The target is an archaeal transcription regulator PadR N-terminal domain-containing protein.

Target sequence: MVKNHLDLIILRLLKSKPRWGYEVNLEIRDRFKVYLSAGTLYPLLHSMEEKGYLQAVWEAEGGRGRKVYRITPRGEEFLTAGARAAEEFLRRIQYEAEIGPFQQKHV

Starting antibody Fv, with heavy (H:) and light (L:) chains each numbered sequentially: VH: QVQLVQSGAEVKKPGASVKVSCKASGYTFTSYYMNWVRQAPGQGLEWMGEIFPEIGWPYYDEKFQGRVTMTRDTSISTAYMELSRLRSDDTAVYYCARGETKKKPTDDYWGQGTTVTVSS VL: DIQMTQSPSFLSASVGDRVTITCRASQSIQNFLAWYQQKPEKAPKRLIYKASNLESGVPSRFSGSGSGTEFTLTISSLQPEDFATYYCQQLLDYPITFGQGTKLEIK

Structure prediction before any mutation:
């Protein structure tokens, strides 16, 4: 479930403030108890940057560089569309559960 | 004073695994990256990967992906590096080294090194 | 991966000489470069961080310069204890990489 929506989760986290990859992973771990490897998360962040959903800037951390990500206007549009699609999907599932296999007897 | 004390030398056969420990003292273990670097006889330094002890999140060089596991135990301020499916070209001295902090450059600290010999 | 290439790989010099070792990055690493000295059977020792900042306790005859893709380590007047192998290291991005090393020997 969470892994299928990582891009939307990442965009939501970055909408609240810019973050570097460590902070993104920490938030996902804390909120969803999902442990992502660097080999999973960083390629996804790179892919999202190439698609224009994220923008990154190198910042200093002591003697070391780090890449800080922020959501772009295109990323915000994608997040909004994805949130609407997820809401509609849940609404449809809930409607199907309410009228499912003839739980109501024909009178 | 900061110290990084590594486990002792190991002799292994091809196909085996080795787990090297690095016990840190004299600083806040969870505040710094821990790096693993190896050096084959007569060769240069080769970065293997690092771990953030606070979250336990490793990053490995591609060359070791699938064979290396880096972990830590924050209760005893100890980092571990395990290398599996050993081959003769894994013969090297393995170092742990304290990485940078997020605030300012810090003094450089390395473990004493652990010699791992892989021979049939 | 960011490749770090040192030149020369081997250098023979006399006490008192001025020595320059060059390190070239395959792409810009800004100033996220460190220089290390390693003597036989010993762990490396960092001399320079962030391209030009001298570590505490390192003699002032050592200096670093450069940014972007080209960096130099200079020893202004070579001393007997300076005969060692020198490595550069980039700390901008994963994987962290070292140069192949420069062995400095007595002439």
């Amino acid at each position: 479930m969470v892994k299928n929506h990582l891009d939307l989760i990442i965009l939501r986290l970055l909408k609240s403030k810019p973050r570097w990859g460590y902070e993104v992973n920490l938030e996902i771990r804390d909120r969803f108890k999902v442990y992502l490897s660097a080999g999973t998360l960083y390629p996804l962040l790179h892919s999202m940057e190439e698609k224009g959903y994220l923008q990154a800037v190198w910042e200093a951390e002591g003697g070391r560089g780090r890449k800080v990500y922020r959501i772009t206007p295109r990323g915000e549009e994608f997040l909004t569309a994805g949130a609407r699609a997820a809401e509609e999907f849940l609404r449809r599932i809930q409607y199907e559960a309410e009228i499912g296999p003839f739980q109501q007897k024909h009178v | 004073q900061v110290q990084l004390v590594q486990s002792g030398a190991e002799v292994k056969k091809p196909g085996a695994s080795v787990k090297v420990s690095c016990k840190a003292s004299g600083y806040t273990f969870t505040s710094y990256y821990m790096n693993w670097v190896r050096q084959a006889p007569g060769q240069g330094l080769e970065w293997m990967g690092e771990i953030f002890p606070e979250i336990g999140w490793p990053y490995y060089d591609e060359k070791f992906q699938g064979r290396v596991t880096m972990t830590r135990d924050t209760s005893i301020s100890t980092a571990y590096m395990e290398l599996s499916r050993l081959r003769s070209d894994d013969t090297a001295v393995y170092y742990c080294a304290r990485g940078e902090t997020k605030k300012k450059p810090t003094d450089d600290y390395w473990g004493q090194g652990t010699t791992v010999t892989v021979s049939s | 991966d960011i490749q770090m290439t040192q030149s020369p790989s081997f250098l023979s010099a006399s006490v008192g000489d001025r020595v320059t070792i060059t390190c070239r990055a395959s792409q810009s690493i800004q100033n996220f470069l460190a220089w290390y000295q390693q003597k036989p059977e010993k762990a490396p020792k960092r001399l320079i961080y962030k391209a030009s900042n001298l570590e505490s306790g390192v003699p002032s005859r050592f200096s670093g310069s450069g940014s972007g893709t080209e960096f130099t380590l200079t020893i202004s007047s070579l001393q007997p204890e300076d005969f060692a192998t020198y490595y550069c290291q980039q700390l901008l991005d994963y994987p962290i990489t070292f140069g192949q090393g420069t062995k400095l020997e007595i002439k």

All structures here, and all calls on whether a mutation helps, hurts or preserves binding, are computed rather than measured.

Trial 1 combines H:W57F with L:F32L, and it ranks worse than the start. H:Trp57 in CDR-H2 covers a broad target patch that includes Tyr22, Asn25, Ala38, Leu41 and Tyr42, while L:Phe32 in CDR-L1 lies against the target's Ala60, Gly63, Arg64 and Gly65. Both replacements are smaller and probably cover less surface, but the variant cannot be placed reliably. The start remains the working design.

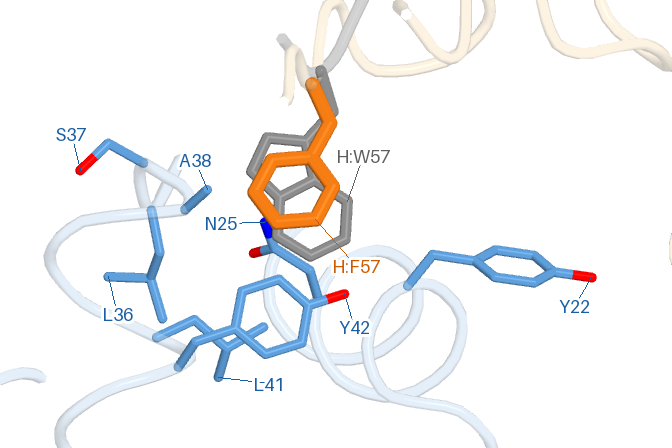
H:W57F, with the old side chain gray, the new one orange, and target residues including Tyr22, Ala38 and Tyr42 blue. Only one of the repeated predictions is pictured each time, with dashes for its possible hydrogen bonds; the description keeps to bonds found in a majority of the models.

Trial 2, H:E100Q, is a predicted loss. H:Glu100 in CDR-H3 rests against target Gly63 and Arg64. Glutamine keeps the shape but drops the charge, so an acid may be preferred near that arginine, though there is no dependable pose to check this against.

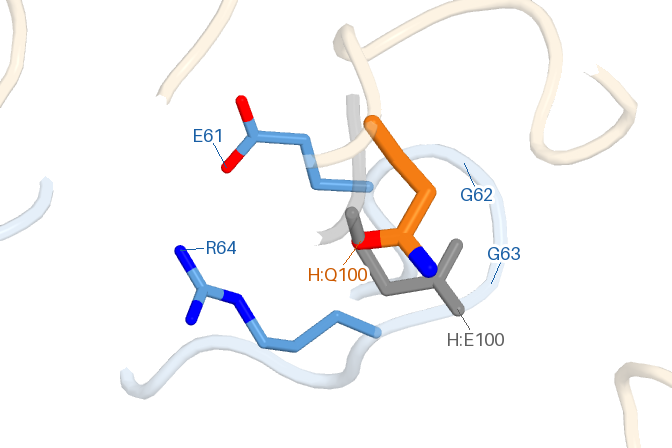
H:E100Q beside target Glu61, Gly62, Gly63 and Arg64.

In trial 3, H:W57N plus L:K50S is expected to reduce affinity. A small amide replaces the broad indole, and serine likely falls short of target Gly63, which L:Lys50 in CDR-L2 touches. The new contacts are uncertain. Both variants lacking H:Trp57 fare worse, but each carries a second mutation that could be responsible.

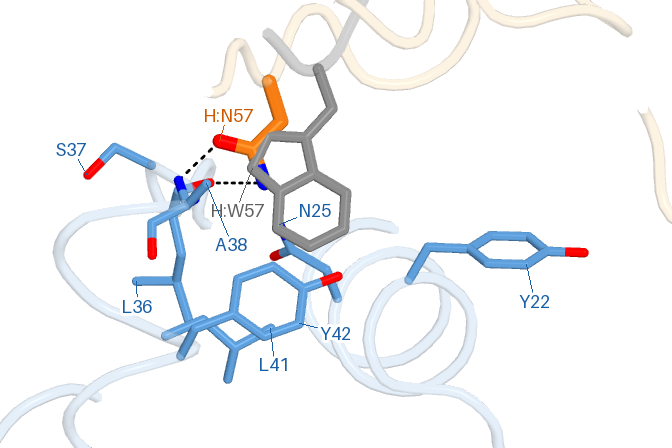
H:W57N among target Tyr22, Asn25, Ala38, Leu41 and Tyr42.

With L:L91W, trial 4 is less likely to bind, by the model. L:Leu91 in CDR-L3 sits against target Arg64 and shares a backbone-to-backbone hydrogen bond with target Gly65. Tryptophan may be too bulky for such a close approach, although the model settles on no clear arrangement for it.

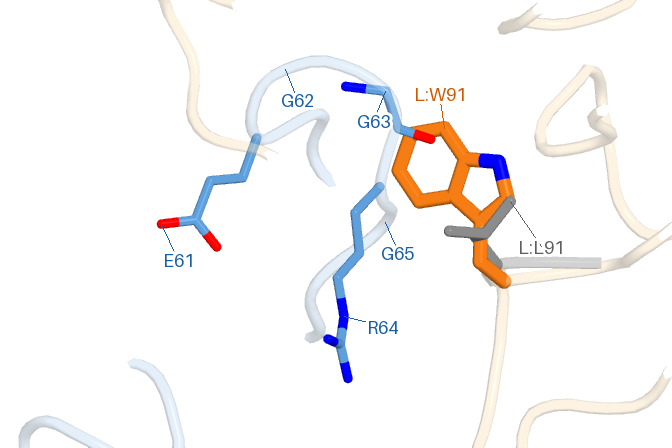
L:L91W overlaid on the earlier design's pose, near target Gly63, Arg64 and Gly65.

Trial 5 pairs H:K102R with L:Q30I, and the ranking is essentially unchanged. H:Lys102 contacts target Glu61, whereas the arginine forms salt bridges with Glu23 and Glu61 and also reaches Trp20. L:Ile30 settles against target Trp58, which the glutamine only grazes. These extra contacts bring no net predicted benefit, and neither mutation is kept.

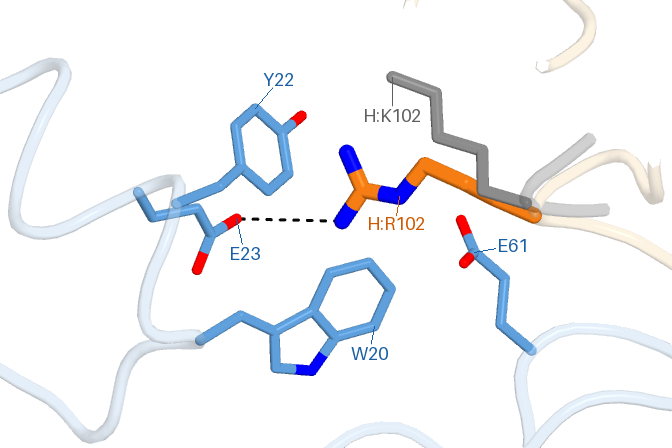
H:K102R with target Trp20, Tyr22, Glu23 and Glu61.

Trial 6 makes H:Y33R and H:F52L, and the modelled interface improves. In CDR-H1, the hydrogen bond from H:Tyr33 to target Glu61 gives way to a salt bridge from H:Arg33, which also lies against target Arg64 despite their like charges. H:Leu52 keeps the phenylalanine's contact with target Tyr22. The salt bridge is a plausible source of the gain, but this trial alone cannot separate the mutations. Both enter the working design.

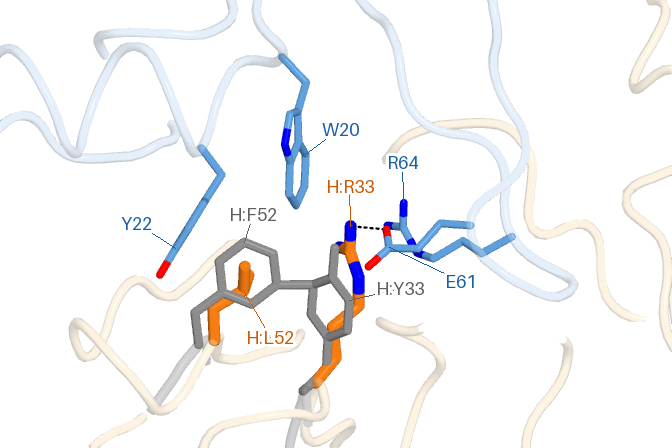
H:Y33R and H:F52L with target Trp20, Tyr22, Glu61 and Arg64.

Trial 7, H:T101Y with L:F32Q, ranks far worse than that new working design. H:Thr101 only brushes target Glu61, while L:Phe32 covers the glycine-rich stretch around target Arg64. Adding bulk at the first site or losing the flat ring at the second could each do harm, and no trustworthy pose distinguishes them.

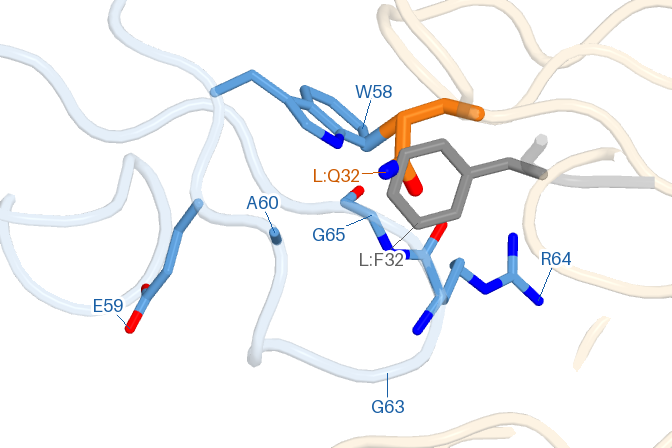
L:F32Q near target Ala60, Gly63, Arg64 and Gly65.

Trial 8 reverses a charge with H:R33E, giving a predicted loss. The glutamate trades the salt bridge to target Glu61 for bridges to Arg64 and Arg66. Elsewhere, L:Lys50 gains hydrogen bonds to the target backbone at Ala60 and Gly62, while H:Trp57 loses one at Leu36. The new pairings look attractive, so the contacts do not readily explain the result. Engaging Glu61 may simply suit the overall fit better.

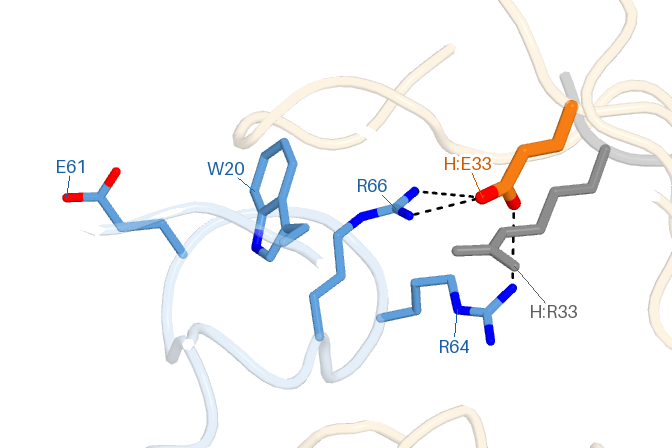
H:R33E with target Trp20, Glu61, Arg64 and Arg66.

Trial 9 applies H:L52F, for a large predicted gain. The restored phenylalanine touches target Trp20 as well as Tyr22, and a ring plausibly fits these aromatic neighbours better than a branched chain. H:Ile55 also gains a backbone hydrogen bond to target Arg29, though L:Tyr94 loses contact with Arg64. This becomes the working design. It differs from the start only by H:Y33R, which isolates that mutation as favorable.

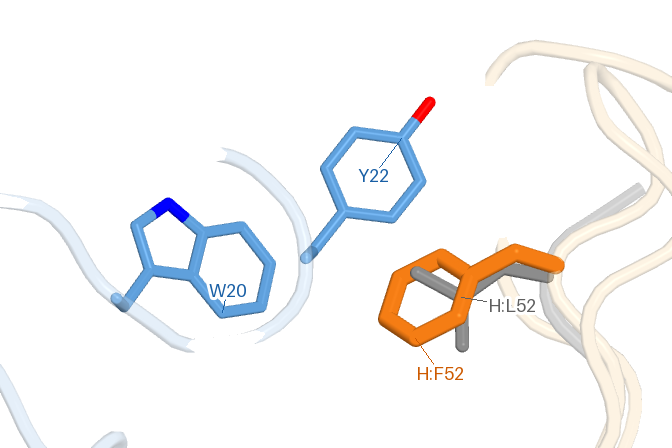
H:L52F beside target Trp20 and Tyr22.

In trial 10, L:L92F and L:D93L together are expected to reduce affinity sharply. L:Leu92 and L:Asp93 both lean on target Trp58. More hydrophobic surface beside a tryptophan sounds reasonable, yet the variant has no reliable placement. Crowding or a changed CDR-L3 conformation could be the cause.

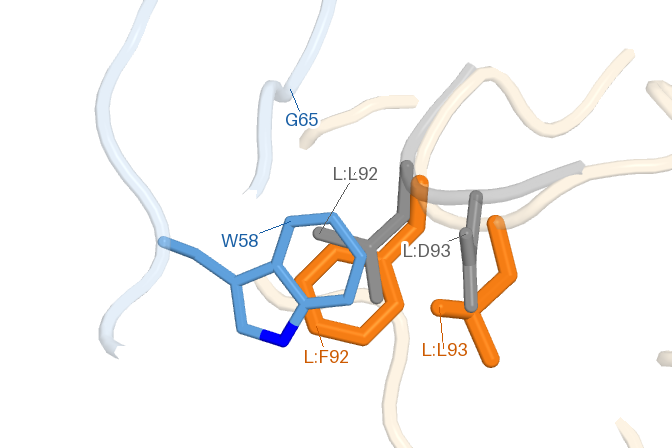
L:L92F and L:D93L overlaid on the earlier design's pose, with target Trp58 and Gly65.

Trial 11 introduces L:L91E and ranks far worse. Although L:Leu91 adjoins target Arg64, an acid here yields no convincing complex. Glutamate may be costly to shield from water, or may disturb the backbone bond to target Gly65. Together with trial 4, this suggests a site suited to a medium-sized nonpolar residue.

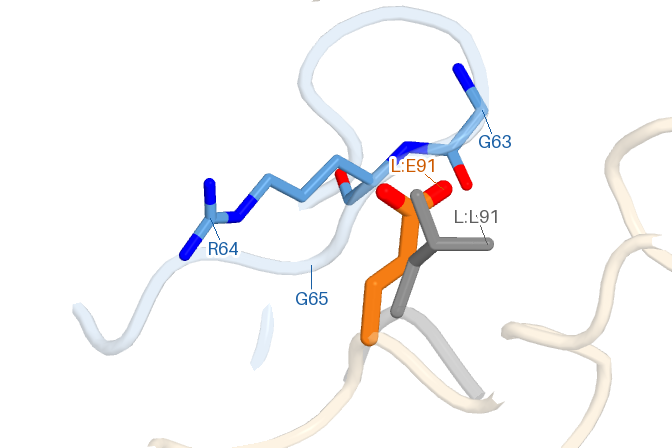
L:L91E overlaid on the earlier design's pose, with target Gly63, Arg64 and Gly65.

Trial 12 tests L:F32L alone, and the modelled interface deteriorates badly. The leucine's contacts cannot be assigned, but this time the loss belongs to one mutation. Target Gly63 and Gly65 leave their backbone exposed, and the flat face of L:Phe32 probably covers it in a way that hydrophobicity alone cannot replace.

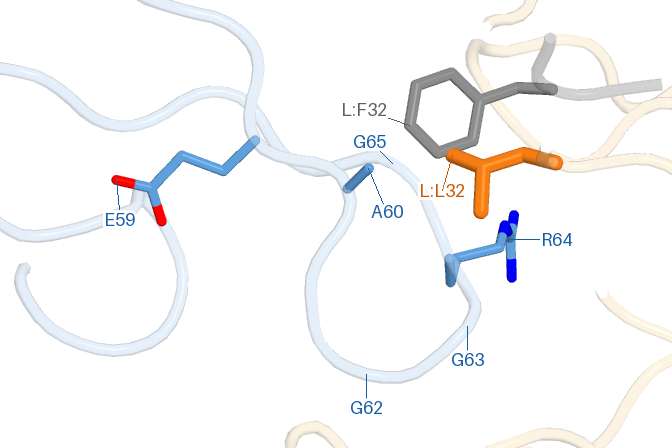
L:F32L near target Ala60, Gly62, Gly63, Arg64 and Gly65.

Trial 13, H:T101N, is expected to enhance affinity. H:Thr101 skims target Glu61, and the asparagine makes similarly faint contact with Glu61 and Gly62. That hardly explains the gain, though an effect on the shape of CDR-H3 is possible. H:Asn101 joins the working design.

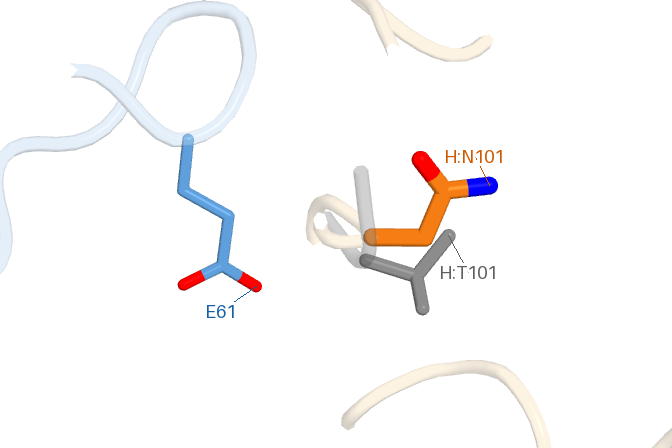
H:T101N beside target Glu61.

Trial 14 makes H:F52L on its own, and it ranks worse. Here leucine reaches both target Trp20 and Tyr22, just as phenylalanine does. The ring's advantage, also seen in trial 9, therefore seems to lie in how well it fits those residues, since merely touching Trp20 is not enough.

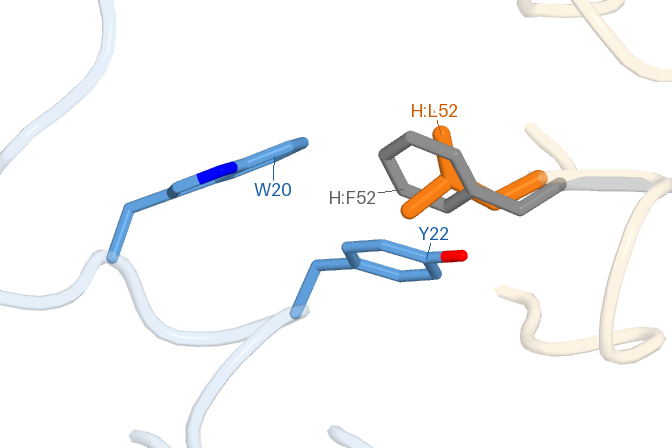
H:F52L beside target Trp20 and Tyr22.

Trial 15 combines H:P105W and L:L92I, producing a large predicted loss. H:Trp105 extends the proline's contact with target Gly62 to Gly63, while L:Phe32 loses its own contact with Gly63. L:Ile92 still meets target Trp58. The tryptophan may displace L:Phe32, but the loss of proline's rigidity or the different branching of isoleucine could also contribute.

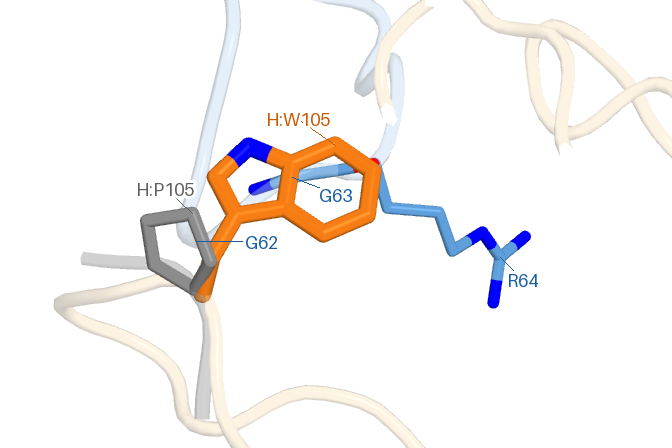
H:P105W with target Gly62, Gly63 and Arg64.

With H:R33H, trial 16 is much less likely to bind, by the model. Histidine gives up the salt bridge to target Glu61 and the contact with Arg64, instead touching Tyr22 and hydrogen bonding to Arg66. H:Phe52 also loses target Trp20, and L:Tyr94 loses target Tyr42. Arginine outranks tyrosine, glutamate and histidine here, probably because it alone has both the reach and the positive charge to pair with Glu61.

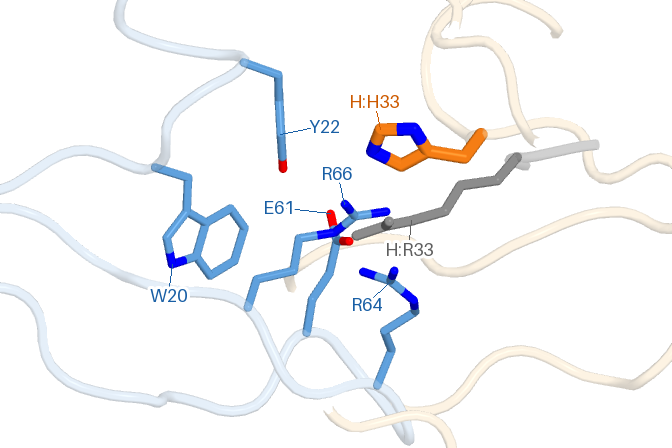
H:R33H among target Trp20, Tyr22, Glu61, Arg64 and Arg66.

Trial 17, H:I55L with H:K104F, ranks far worse. H:Leu55 keeps the isoleucine's contacts with target Tyr22 and Arg29 and adds Leu26, but the backbone hydrogen bond to Arg29 disappears, and L:Tyr94 parts from target Tyr42. H:Phe104, like the lysine, hardly reaches target Gly62. Either a shift in CDR-H2 or a hydrophobic ring with little to rest on could underlie the loss.

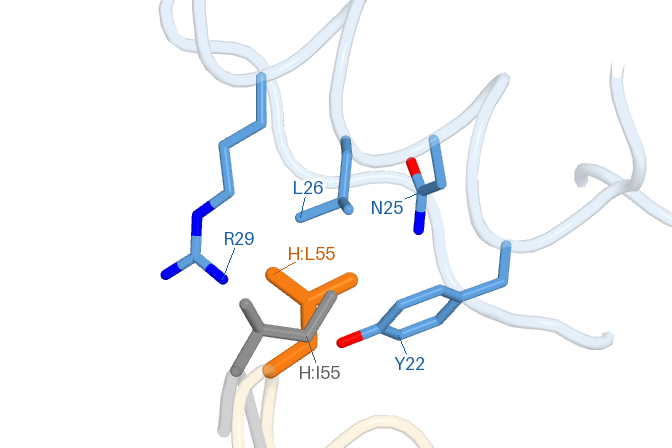
H:I55L with target Tyr22, Asn25, Leu26 and Arg29.

The best design overall is the one from trial 13, which carries H:Y33R and H:T101N, ranks far better than the start and has a confidently predicted interface.

Its sequence is: VH: QVQLVQSGAEVKKPGASVKVSCKASGYTFTSYRMNWVRQAPGQGLEWMGEIFPEIGWPYYDEKFQGRVTMTRDTSISTAYMELSRLRSDDTAVYYCARGENKKKPTDDYWGQGTTVTVSS VL: DIQMTQSPSFLSASVGDRVTITCRASQSIQNFLAWYQQKPEKAPKRLIYKASNLESGVPSRFSGSGSGTEFTLTISSLQPEDFATYYCQQLLDYPITFGQGTKLEIK

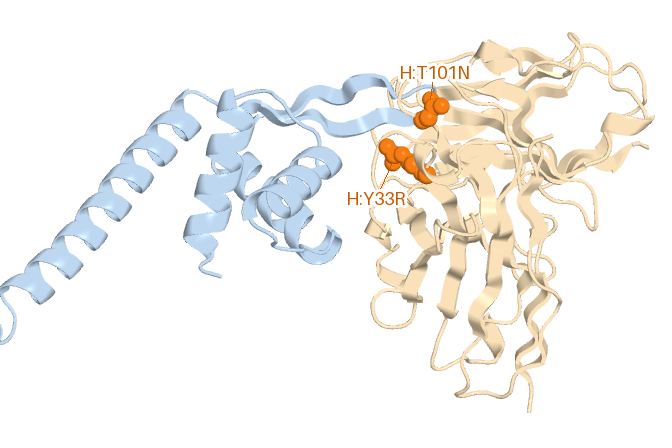
The final complex, with the target pale blue, the binder pale orange and the side chains that differ from the start as orange spheres.

Against this target, the predictions favor a binder that holds two neighbouring surfaces. On the target's stretch from Ala60 to Gly65, the best-supported choices are a long cation at H:Arg33 for Glu61, a flat aromatic at L:Phe32, a medium-sized nonpolar side chain at L:Leu91 and an acid at H:Glu100. H:Glu50, never varied, supplies a salt bridge to target Arg64. H:Asn101 is preferred to threonine at the edge, for reasons the contacts leave open.

On the target's mostly helical face, the predictions favor aromatics: H:Phe52 against Trp20 and Tyr22, and probably H:Trp57 across the patch around Ala38 and Tyr42. H:Trp57, H:Ile55, H:Pro105, L:Leu92 and L:Asp93 all look worth keeping, though their evidence comes only from paired mutations.

The changes to avoid, by the model, are shrinking those aromatics, putting bulk or an acid in place of L:Leu91, and giving up the salt bridge to target Glu61. Extra contacts alone are a poor guide, since several variants gain them and rank no better.